# Changing a minibinder against a CENP-V/GFA domain-containing protein

The target is a CENP-V/GFA domain-containing protein from Pseudomonadota.

Target sequence: MLTGSCLCTAIQYQIAMSDQIEKMVFCHCQRCRKWSGSAFNSAVQINSEAFTILSGRDKLKKFSVNGVNRFFCSECGSNLYTSRDSMPNIYRLRAGTLNTAIYPQQKIHIYTQSKANWDSVCDGGLQFDENII

Starting binder: SKEQKKQLKFIRKNLPLKKVNQLDNLAIEFAAKGMSYDEKAEILFDKFLEIAREILPDKSDEELKKMLEENMDEVMEFHKSMFEDYQ

Predicted structure:
């Protein structure tokens, strides 16, 4: 069971998973940088059916463009997760909102050709200029 | 066919996380090994047939194989696009 929240804790969630966050993706594309306000987006994939908002659902707001739905807290602005209409069973969670520690075995950087010029990738993860293939 | 394309869309919309992770791992392997289009298509055909059997259990193997054989370019393109969702 994983738990997490937005900054102001108005939105609290849980994820009904045993222990299988195997992979973490860091996306350096311009959209991810603008939405995160950071050098990249740190994401883990979860089953949408395993994700439950425990409190603060009335504070959850969505920004949608081109079939991508970006969910965030209306009170504090914390970005929580995304979904894509083409793959509705998968959420891509902002890992920074987790309160539970995770230990992914595999780290993947995508769209590194768009990375922030002031940041360096030093974690030994796989790097791809664009998408993986 | 129109029905085959609906079946493929249904499969894509109902992919469980475990199968998404397996497809991601194949993409990493393909990139690491520099595989040809035909080599990738052969491996993806087998993986998608496995997935299709699980998601469409009421369809015969013959029907599922035909669906994949006739639409492999779409399967290849979907697999290539899977990481676009992070954008």
């Amino acid at each position: 069971m994983l738990t997490g929240s937005c900054l102001c804790t108005a939105i609290q969630y849980q994820i009904a998973m045993s222990d299988q966050i195997e992979k973490m993706v860091f996306c350096h594309c311009q959209r991810c940088r603008k939405w995160s306000g950071s050098a990249f987006n740190s994401a883990v994939q979860i089953n949408s059916e395993a994700f439950t908002i425990l409190s603060g659902r009335d504070k959850l707001k969505k920004f949608s463009v081109n079939g991508v739905n970006r969910f965030f807290c209306s009170e504090c602005g914390s970005n929580l997760y995304t979904s894509r209409d083409s793959m509705p069973n998968i959420y891509r969670l902002r890992a920074g909102t987790l309160n539970t520690a995770i230990y992914p075995q595999q780290k993947i950087h995508i769209y590194t050709q768009s990375k922030a010029n002031w940041d360096s990738v030093c974690d030994g993860g796989l790097q791809f200029d664009e998408n993986i293939i | 066919s129109k029905e085959q394309k609906k079946q493929l869309k249904f499969i894509r919309k109902n992919l469980p996380l475990k199968k998404v992770n397996q497809l991601d791992n194949l993409a990493i392997e393909f990139a690491a090994k520099g595989m040809s289009y035909d080599e990738k298509a052969e491996i993806l055909f087998d993986k998608f047939l496995e997935i299709a059997r699980e998601i469409l259990p009421d369809k015969s193997d013959e029907e599922l194989k035909k669906m994949l054989e006739e639409n492999m370019d779409e399967v290849m393109e979907f697999h290539k696009s899977m990481f676009e969702d992070y954008q």

All structures and binding effects described here are computed, and none has been measured.

## p.Leu17Val + p.Asp24Gln + p.Tyr86Glu

What follows from two changes in helix 2 and one in the binder's tail? This variant is predicted to bind better than the start and becomes the template, the design that further changes build on. Val17 keeps leucine's packing and adds a backbone hydrogen bond to target Asn47. Gln24 gives up a salt bridge to target Lys23 but still bonds to target Gln45. Glu86 leaves tyrosine's site around target Val25 and Ile110 for target Arg31, plausibly a suitable neighbour for an acid.

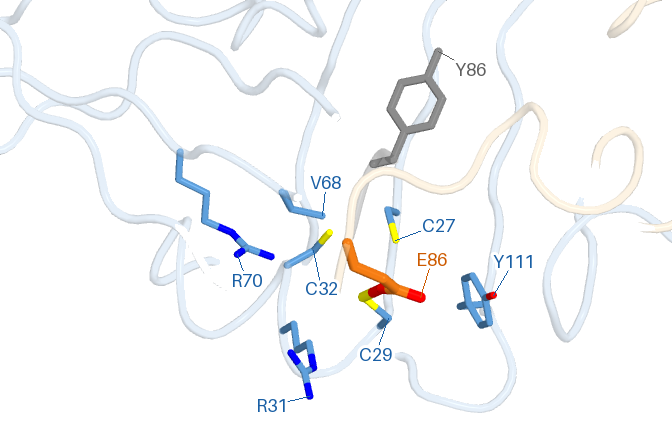
p.Tyr86Glu near target Arg31, Val68 and Arg70, with the old binder laid onto the new pose (old side chain gray, new orange, target blue). Here and below, any dashes link polar atoms that lie close in one sampled model; the discussion ignores those that don't recur across predictions.

## p.Ile28Phe + p.Phe83Leu + p.Glu84Thr + p.Asp85Asn

How does the binder take a larger residue in helix 2, a smaller one in helix 4 and two neutralized tail acids? It is far inferior by the score, with no reliable placement on the target. In the template, Ile28 and Phe83 both pack against target Ile108, and Asp85 pairs with target Arg94. Disturbing that shared hydrophobic patch may contribute.

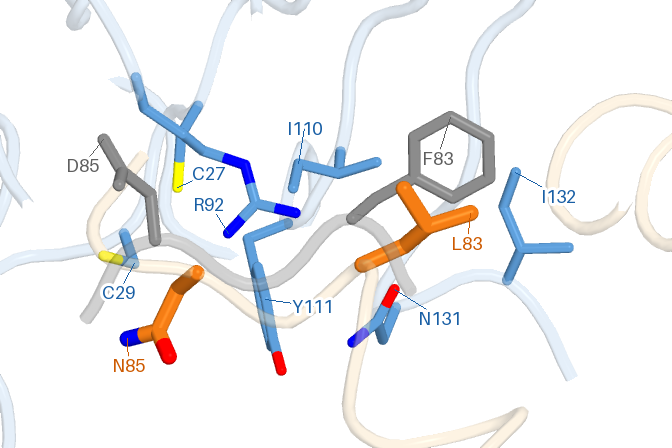
p.Asp85Asn and p.Phe83Leu laid onto the template's pose, near target Arg92, Ile110 and Ile132.

## p.Pro16Phe + p.Asn21Val + p.Gln24Phe + p.Asp85Leu

What if helix 2, the loop before it and the tail become more hydrophobic? Predicted binding is much weaker, and the pose is uncertain. The new side chains cannot supply the hydrogen bonds of Asn21 and Gln24 to target Gln45, or the salt bridge of Asp85, a possible cause.

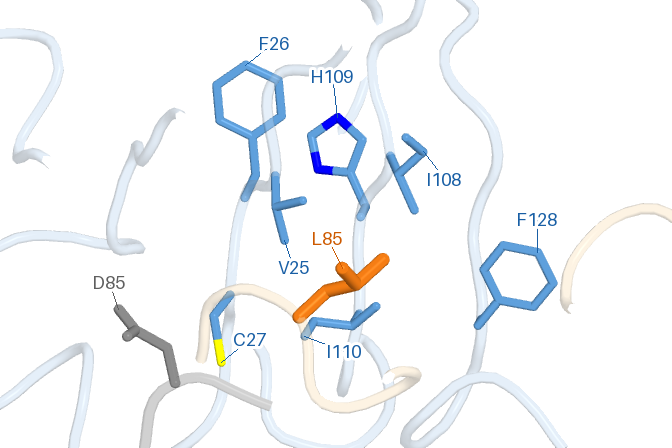
p.Asp85Leu laid onto the template's pose, near target Val25, Cys27 and Ile110.

## p.Lys13Phe + p.Ala31Ile + p.Lys80His + p.Glu84Met

How does replacing three charged residues and enlarging a helix 2 alanine fare? The variant is predicted to bind worse. Phe13 adds packing on target Ser86, and Ile31 on target Phe128, Ile132 and Ile133. However, His80 and Met84 lose their predecessors' hydrogen bonds to target Asn131, which the extra packing may not repay.

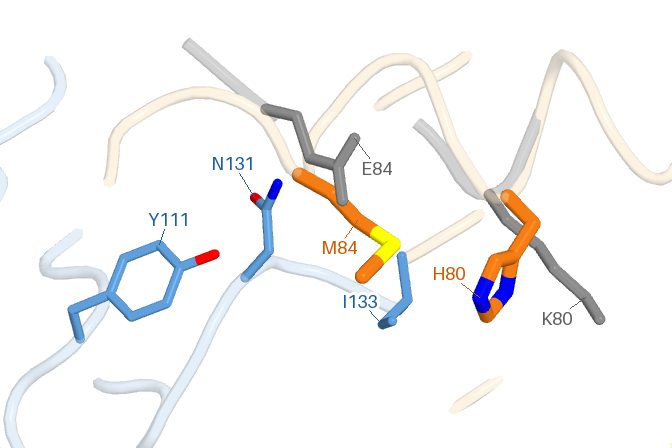
p.Glu84Met and p.Lys80His near target Tyr111, Asn131 and Ile133, with the old binder laid onto the new pose.

## p.Arg12Phe + p.Leu15Met + p.Val20Glu + p.Ala31Val

What does an acid in helix 2 do alongside three hydrophobic changes? The result is far inferior by the score. Glu20 gains a salt bridge to target Arg92, but loses valine's packing on target Met87 and puts a charge against the nonpolar target Ile90, probably a poor match. Binder Asn21 and Gln24 also stop bonding to target Gln45.

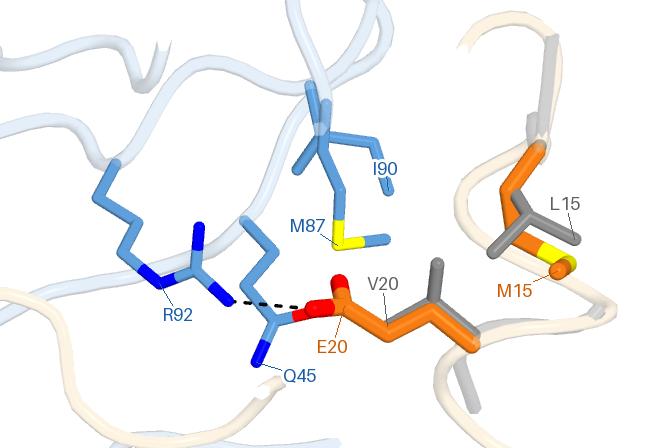
p.Val20Glu and p.Leu15Met near target Met87, Ile90 and Arg92.

## p.Arg12Leu + p.Lys13Tyr + p.Phe83Leu + p.Glu84Arg

What happens when two helix 1 charges go, the end of helix 4 shrinks and a tail charge reverses? Predicted binding is far weaker. Of phenylalanine's partners, target Val25, Ile108, Ile110 and Ile132, Leu83 keeps only the last. Arg84 loses glutamate's hydrogen bonds and only grazes the target, perhaps repelled by its nearby arginines.

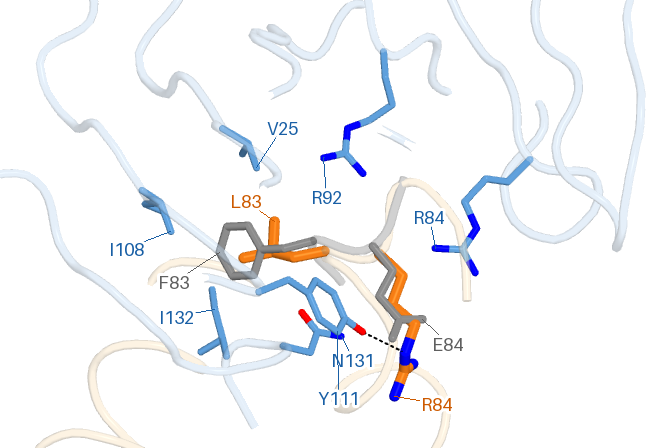
p.Phe83Leu and p.Glu84Arg near target Arg84, Ile108, Asn131 and Ile132.

## p.Arg12Tyr + p.Lys13Met + p.Val17Gln + p.Asp85Ile

How do a more polar helix 2 and a less polar helix 1 and tail combine? The variant is predicted to bind much worse and has no dependable pose. Gln17 may suit target Ile46 and Ile90 less well than valine, while isoleucine cannot reproduce the hydrogen bonds of Asp85 to target Asn41 and Thr82.

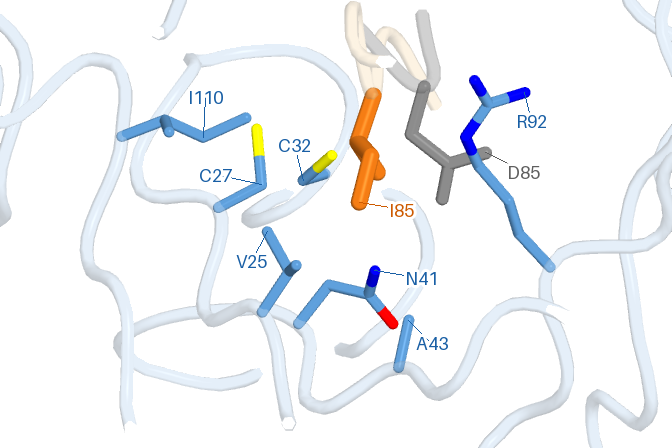
p.Asp85Ile near target Cys27, Asn41 and Arg92.

## p.Gln24Glu + p.Lys80Asp + p.Phe83Pro

What comes of two new acids and a proline ending helix 4? By the score, the variant is greatly inferior. Glu24 forms a salt bridge with target Lys23, but Asp80 loses the backbone bond to target Asn131. Pro83 bonds there instead, yet lacks phenylalanine's reach to target Val25 and Ile108 and may distort the helix.

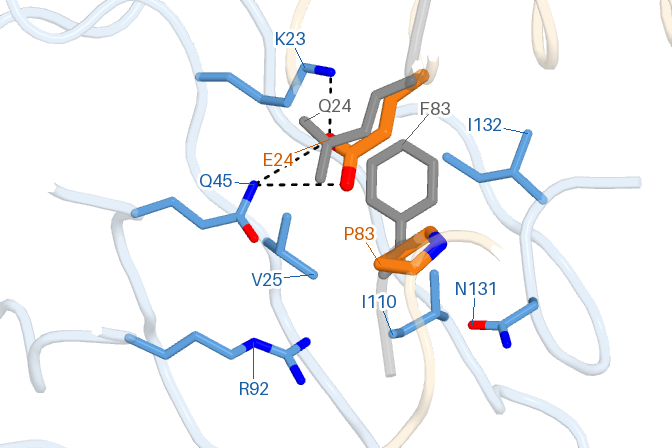
p.Phe83Pro and p.Gln24Glu near target Lys23, Val25, Ile110 and Ile132.

## p.Val20Met + p.Ala27Met + p.Ile28Thr + p.Phe83Trp

What is the effect of resizing four nonpolar residues in helices 2 and 4? Predicted binding is much weaker, and no convincing complex emerges. Threonine offers less hydrophobic surface than Ile28, which rests on target Ile108 and Leu126. The three larger residues may also crowd the interface.

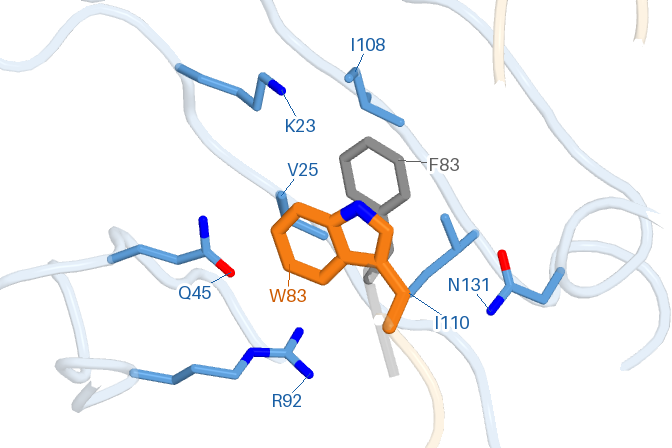
p.Phe83Trp near target Val25, Ile108 and Ile110.

## p.Lys13Arg + p.Leu15Met + p.Ser81Gln + p.Gln87Glu

How do fairly conservative changes in helices 1 and 4, a loop and the tail perform? The variant is inferior by the score. Met15 gains a backbone bond to target Asn89, and Glu87 packs on target Cys29. These gains may be outweighed as Gln81 loses serine's backbone bond to target Arg84 and binder Val17 loses its hold on target Gln45, Ile46 and Asn47.

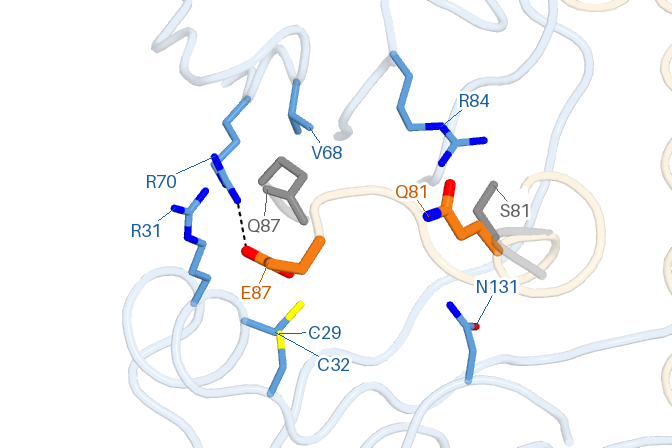
p.Gln87Glu and p.Ser81Gln near target Cys29, Arg84 and Asn131.

## p.Leu15Ile + p.Asn25Asp + p.Asp85Asn + p.Gln87Asn

What if helix 2 gains an acid and the tail loses one, alongside two conservative changes? Predicted binding is stronger, and this variant becomes the template. Ile15 makes a backbone bond to target Asn89, and Asp25 turns a hydrogen bond with target Lys23 into a salt bridge. Asn85 leaves target Arg94 to pack on target Cys29 and Tyr111, while Asn87 touches only lightly.

The binder's unchanged Glu86 now pairs with target Arg92 and Arg94, so the tail's rearrangement may matter. p.Asp85Asn also appeared in a far inferior variant, a reminder that grouped changes cannot be judged singly.

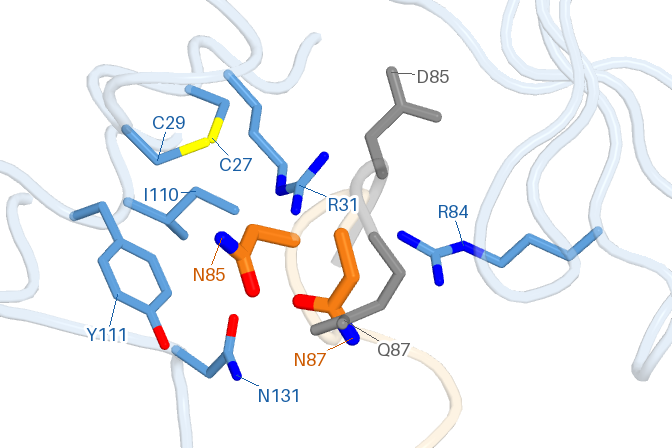
p.Asp85Asn and p.Gln87Asn near target Cys29, Arg31, Tyr111 and Asn131.

## p.Gln24Arg + p.Phe30Val + p.Glu84Lys + p.Glu86Asp

How does the new template respond to added positive charge and two shortened side chains? It is predicted to bind far worse, with no trustworthy pose. Arg24 and Lys84 may be repelled by target Lys23 and Arg92, which the old residues touch. Asp86 may be too short to keep glutamate's salt bridges.

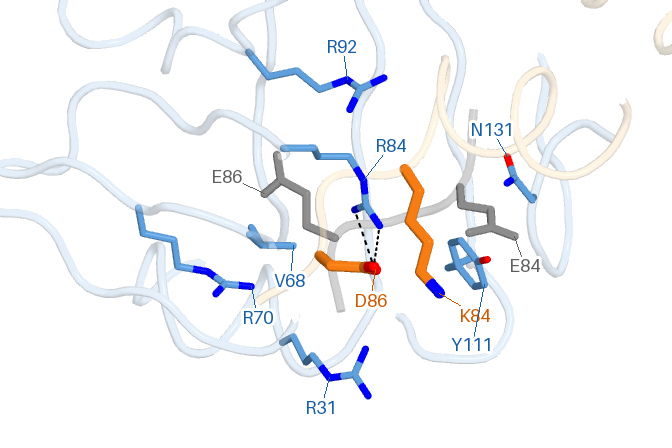
p.Glu86Asp and p.Glu84Lys near target Arg70, Arg84 and Arg92.

## p.Asn14Lys + p.Glu84Gly + p.Asn85Asp + p.Asn87Gln

What does restoring two tail residues do, together with a tail glycine and a helix 1 lysine? Predicted binding is weaker. Asp85 regains target Arg94 but gives up asparagine's packing on target Cys29 and Tyr111. Gly84 bonds through its backbone to target Arg84 instead of Arg92, and its flexibility may loosen the tail.

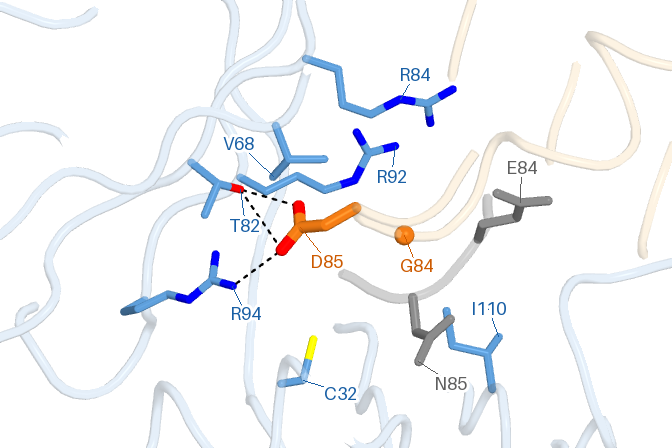
p.Asn85Asp and p.Glu84Gly near target Thr82, Arg84 and Arg94, with the old binder laid onto the new pose.

## p.Pro16Thr + p.Asp25Gln + p.Glu86Trp

How does an aromatic tail residue fare with changes in and just before helix 2? The variant is far inferior by the score. Trp86 occupies much the same site as the starting tyrosine, on target Val25, Ala43 and Ile110, and forfeits glutamate's salt bridges. Gln25 trades its bridge to target Lys23 for a hydrogen bond to target Gln106. Charge pairing seems more valuable here than added packing.

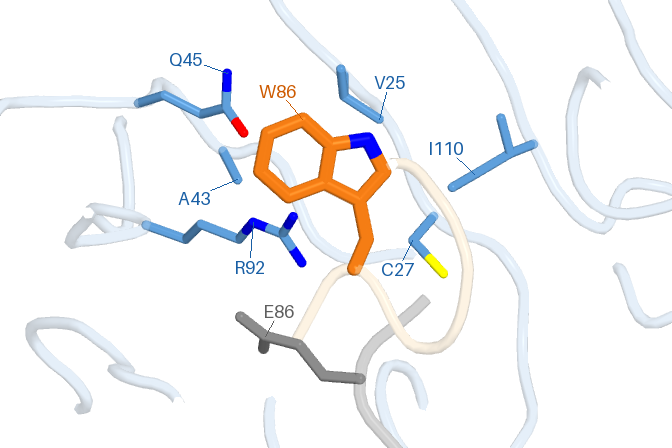
p.Glu86Trp near target Val25, Ala43, Arg92 and Ile110, with the old binder laid onto the new pose.

## p.Lys13Glu + p.Ala27Phe + p.Ile28Tyr + p.Phe83Tyr

What follows from three aromatic changes in helices 2 and 4 and a charge reversal in helix 1? Predicted binding is much weaker, and the placement is unreliable. Ala27 and Ile28 already rest on target Ile133 and Ile108, respectively, so rings may not fit.

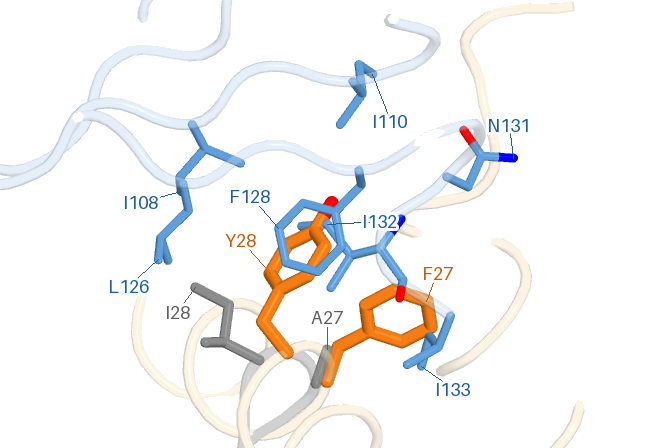
p.Ile28Tyr and p.Ala27Phe laid onto the template's pose, near target Ile108, Leu126 and Ile133.

## p.Asn21Thr + p.Ile28Asp + p.Met82Lys + p.Asn85Trp

What if helices 2 and 4 take new charges and the tail a tryptophan? The variant is predicted to bind much worse, and its pose is unresolved. Charges replace the nonpolar packing of Ile28 on target Leu126 and of Met82 on target Met87, a likely cost.

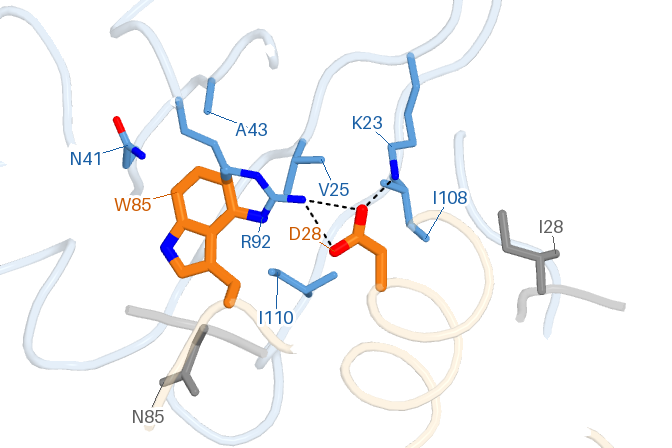
p.Asn85Trp and p.Ile28Asp near target Val25, Arg92, Ile108 and Ile110.

## p.Asn21His + p.Ala27Arg + p.Ala31Ser

How do three polar changes confined to helix 2 perform? They are greatly inferior by the score. His21 gains hydrogen bonds to target Glu22 and Gln45, but Arg27 loses alanine's packing on target Ile133. Binder Gln24 also leaves target Ile108 and Ile132, and binder Asp25 nears the like-charged target Glu22. These costs may outweigh the new bonds.

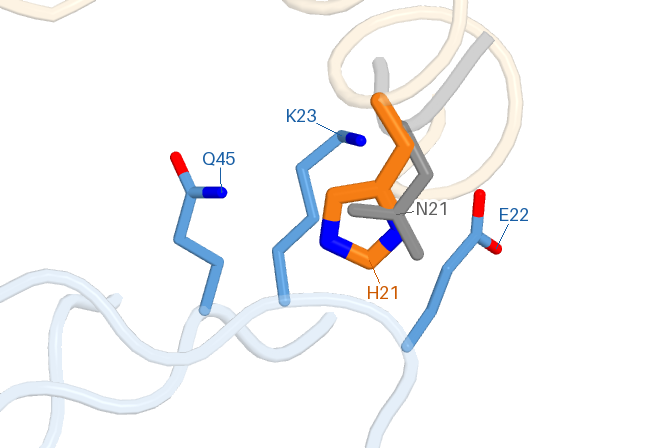
p.Asn21His near target Glu22, Lys23 and Gln45.

## p.Ile15Asn + p.Gln24Trp + p.Ala31Ile

What does a bulkier helix 2 do with a polar change in the preceding loop? Predicted binding is far weaker. Trp24 adds packing on target Val25, and Ile31 on target Phe128, Ile132 and Ile133. Yet binder Ile28 leaves target Ile108, and binder Met82 and Asn85 lose backbone bonds, suggesting that the bulk displaces existing contacts.

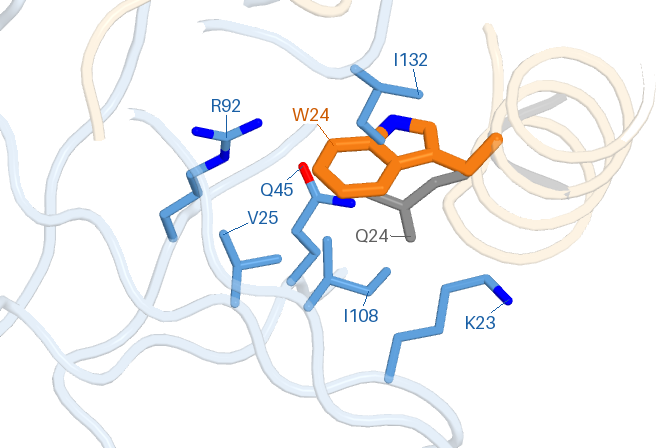
p.Gln24Trp near target Lys23, Val25, Ile108 and Ile132.

## p.Asn85Val + p.Glu86Lys + p.Asn87Met

What is the effect of rewriting the tip of the tail? The variant is predicted to bind worse. Val85 shifts to target Cys27, and Met87 of the binder engages target Arg31 and Arg70. Lys86 loses glutamate's salt bridges and hardly meets the target, consistent with repulsion from its arginines.

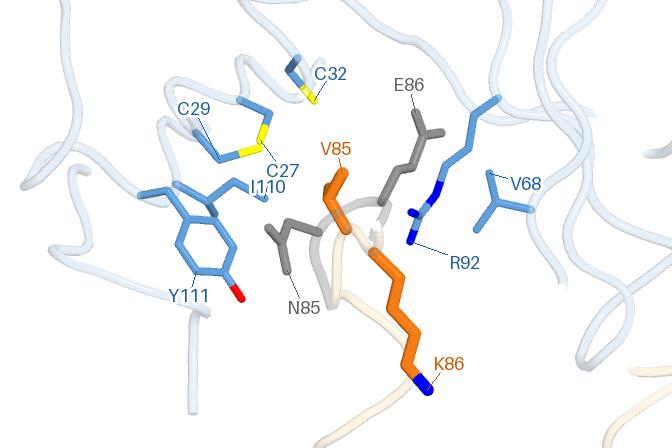
p.Glu86Lys and p.Asn85Val near target Cys27, Val68 and Arg92.

## p.Leu15Ile + p.Leu17Val + p.Asp24Gln + p.Asn25Asp + p.Asp85Asn + p.Tyr86Glu + p.Gln87Asn

The best design carries these seven changes. It is predicted to bind far better than the start, with a confidently modelled interface.

Final binder: SKEQKKQLKFIRKNIPVKKVNQLQDLAIEFAAKGMSYDEKAEILFDKFLEIAREILPDKSDEELKKMLEENMDEVMEFHKSMFENEN

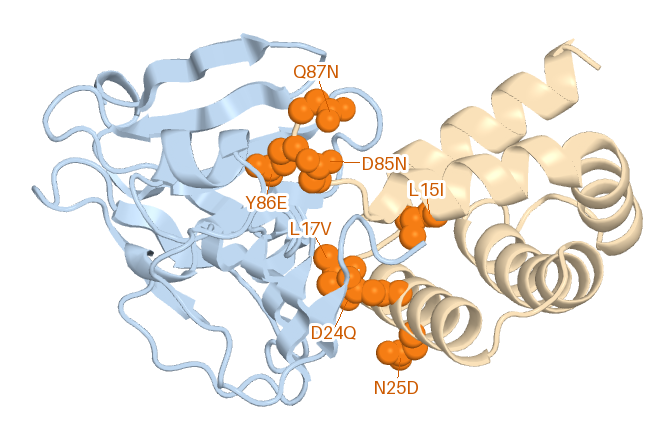
The final complex, with the target pale blue, the binder pale orange and side chains that differ from the start as orange spheres.

## What the target wants from a binder

Because every variant combines changes, preferences at single positions remain inferences. In helix 2, the predictions favor compact nonpolar residues: Val17 and Val20 against target Ile90, Ala27 against target Ile133, and Ile28 against target Ile108 and Leu126. They also favor a neutral Gln24 and an acidic Asp25 beside target Lys23.

In helix 4, Phe78 and Met82 supply hydrophobic packing on target Met87. Binder Phe83 touches only lightly in the final model, yet every variant replacing it is far inferior by the score. In the tail, the predictions favor Glu84 beside target Asn131, a neutral Asn85 against target Cys29 and Tyr111, and an acidic Glu86 reaching target Arg92 and Arg94.

The predictions disfavor positive charge at binder positions 24, 84 and 86, charge at 20 and 28, and extra bulk at 24, 27 and 31. New contacts seem to help little when they displace this combination of close packing and charge pairing.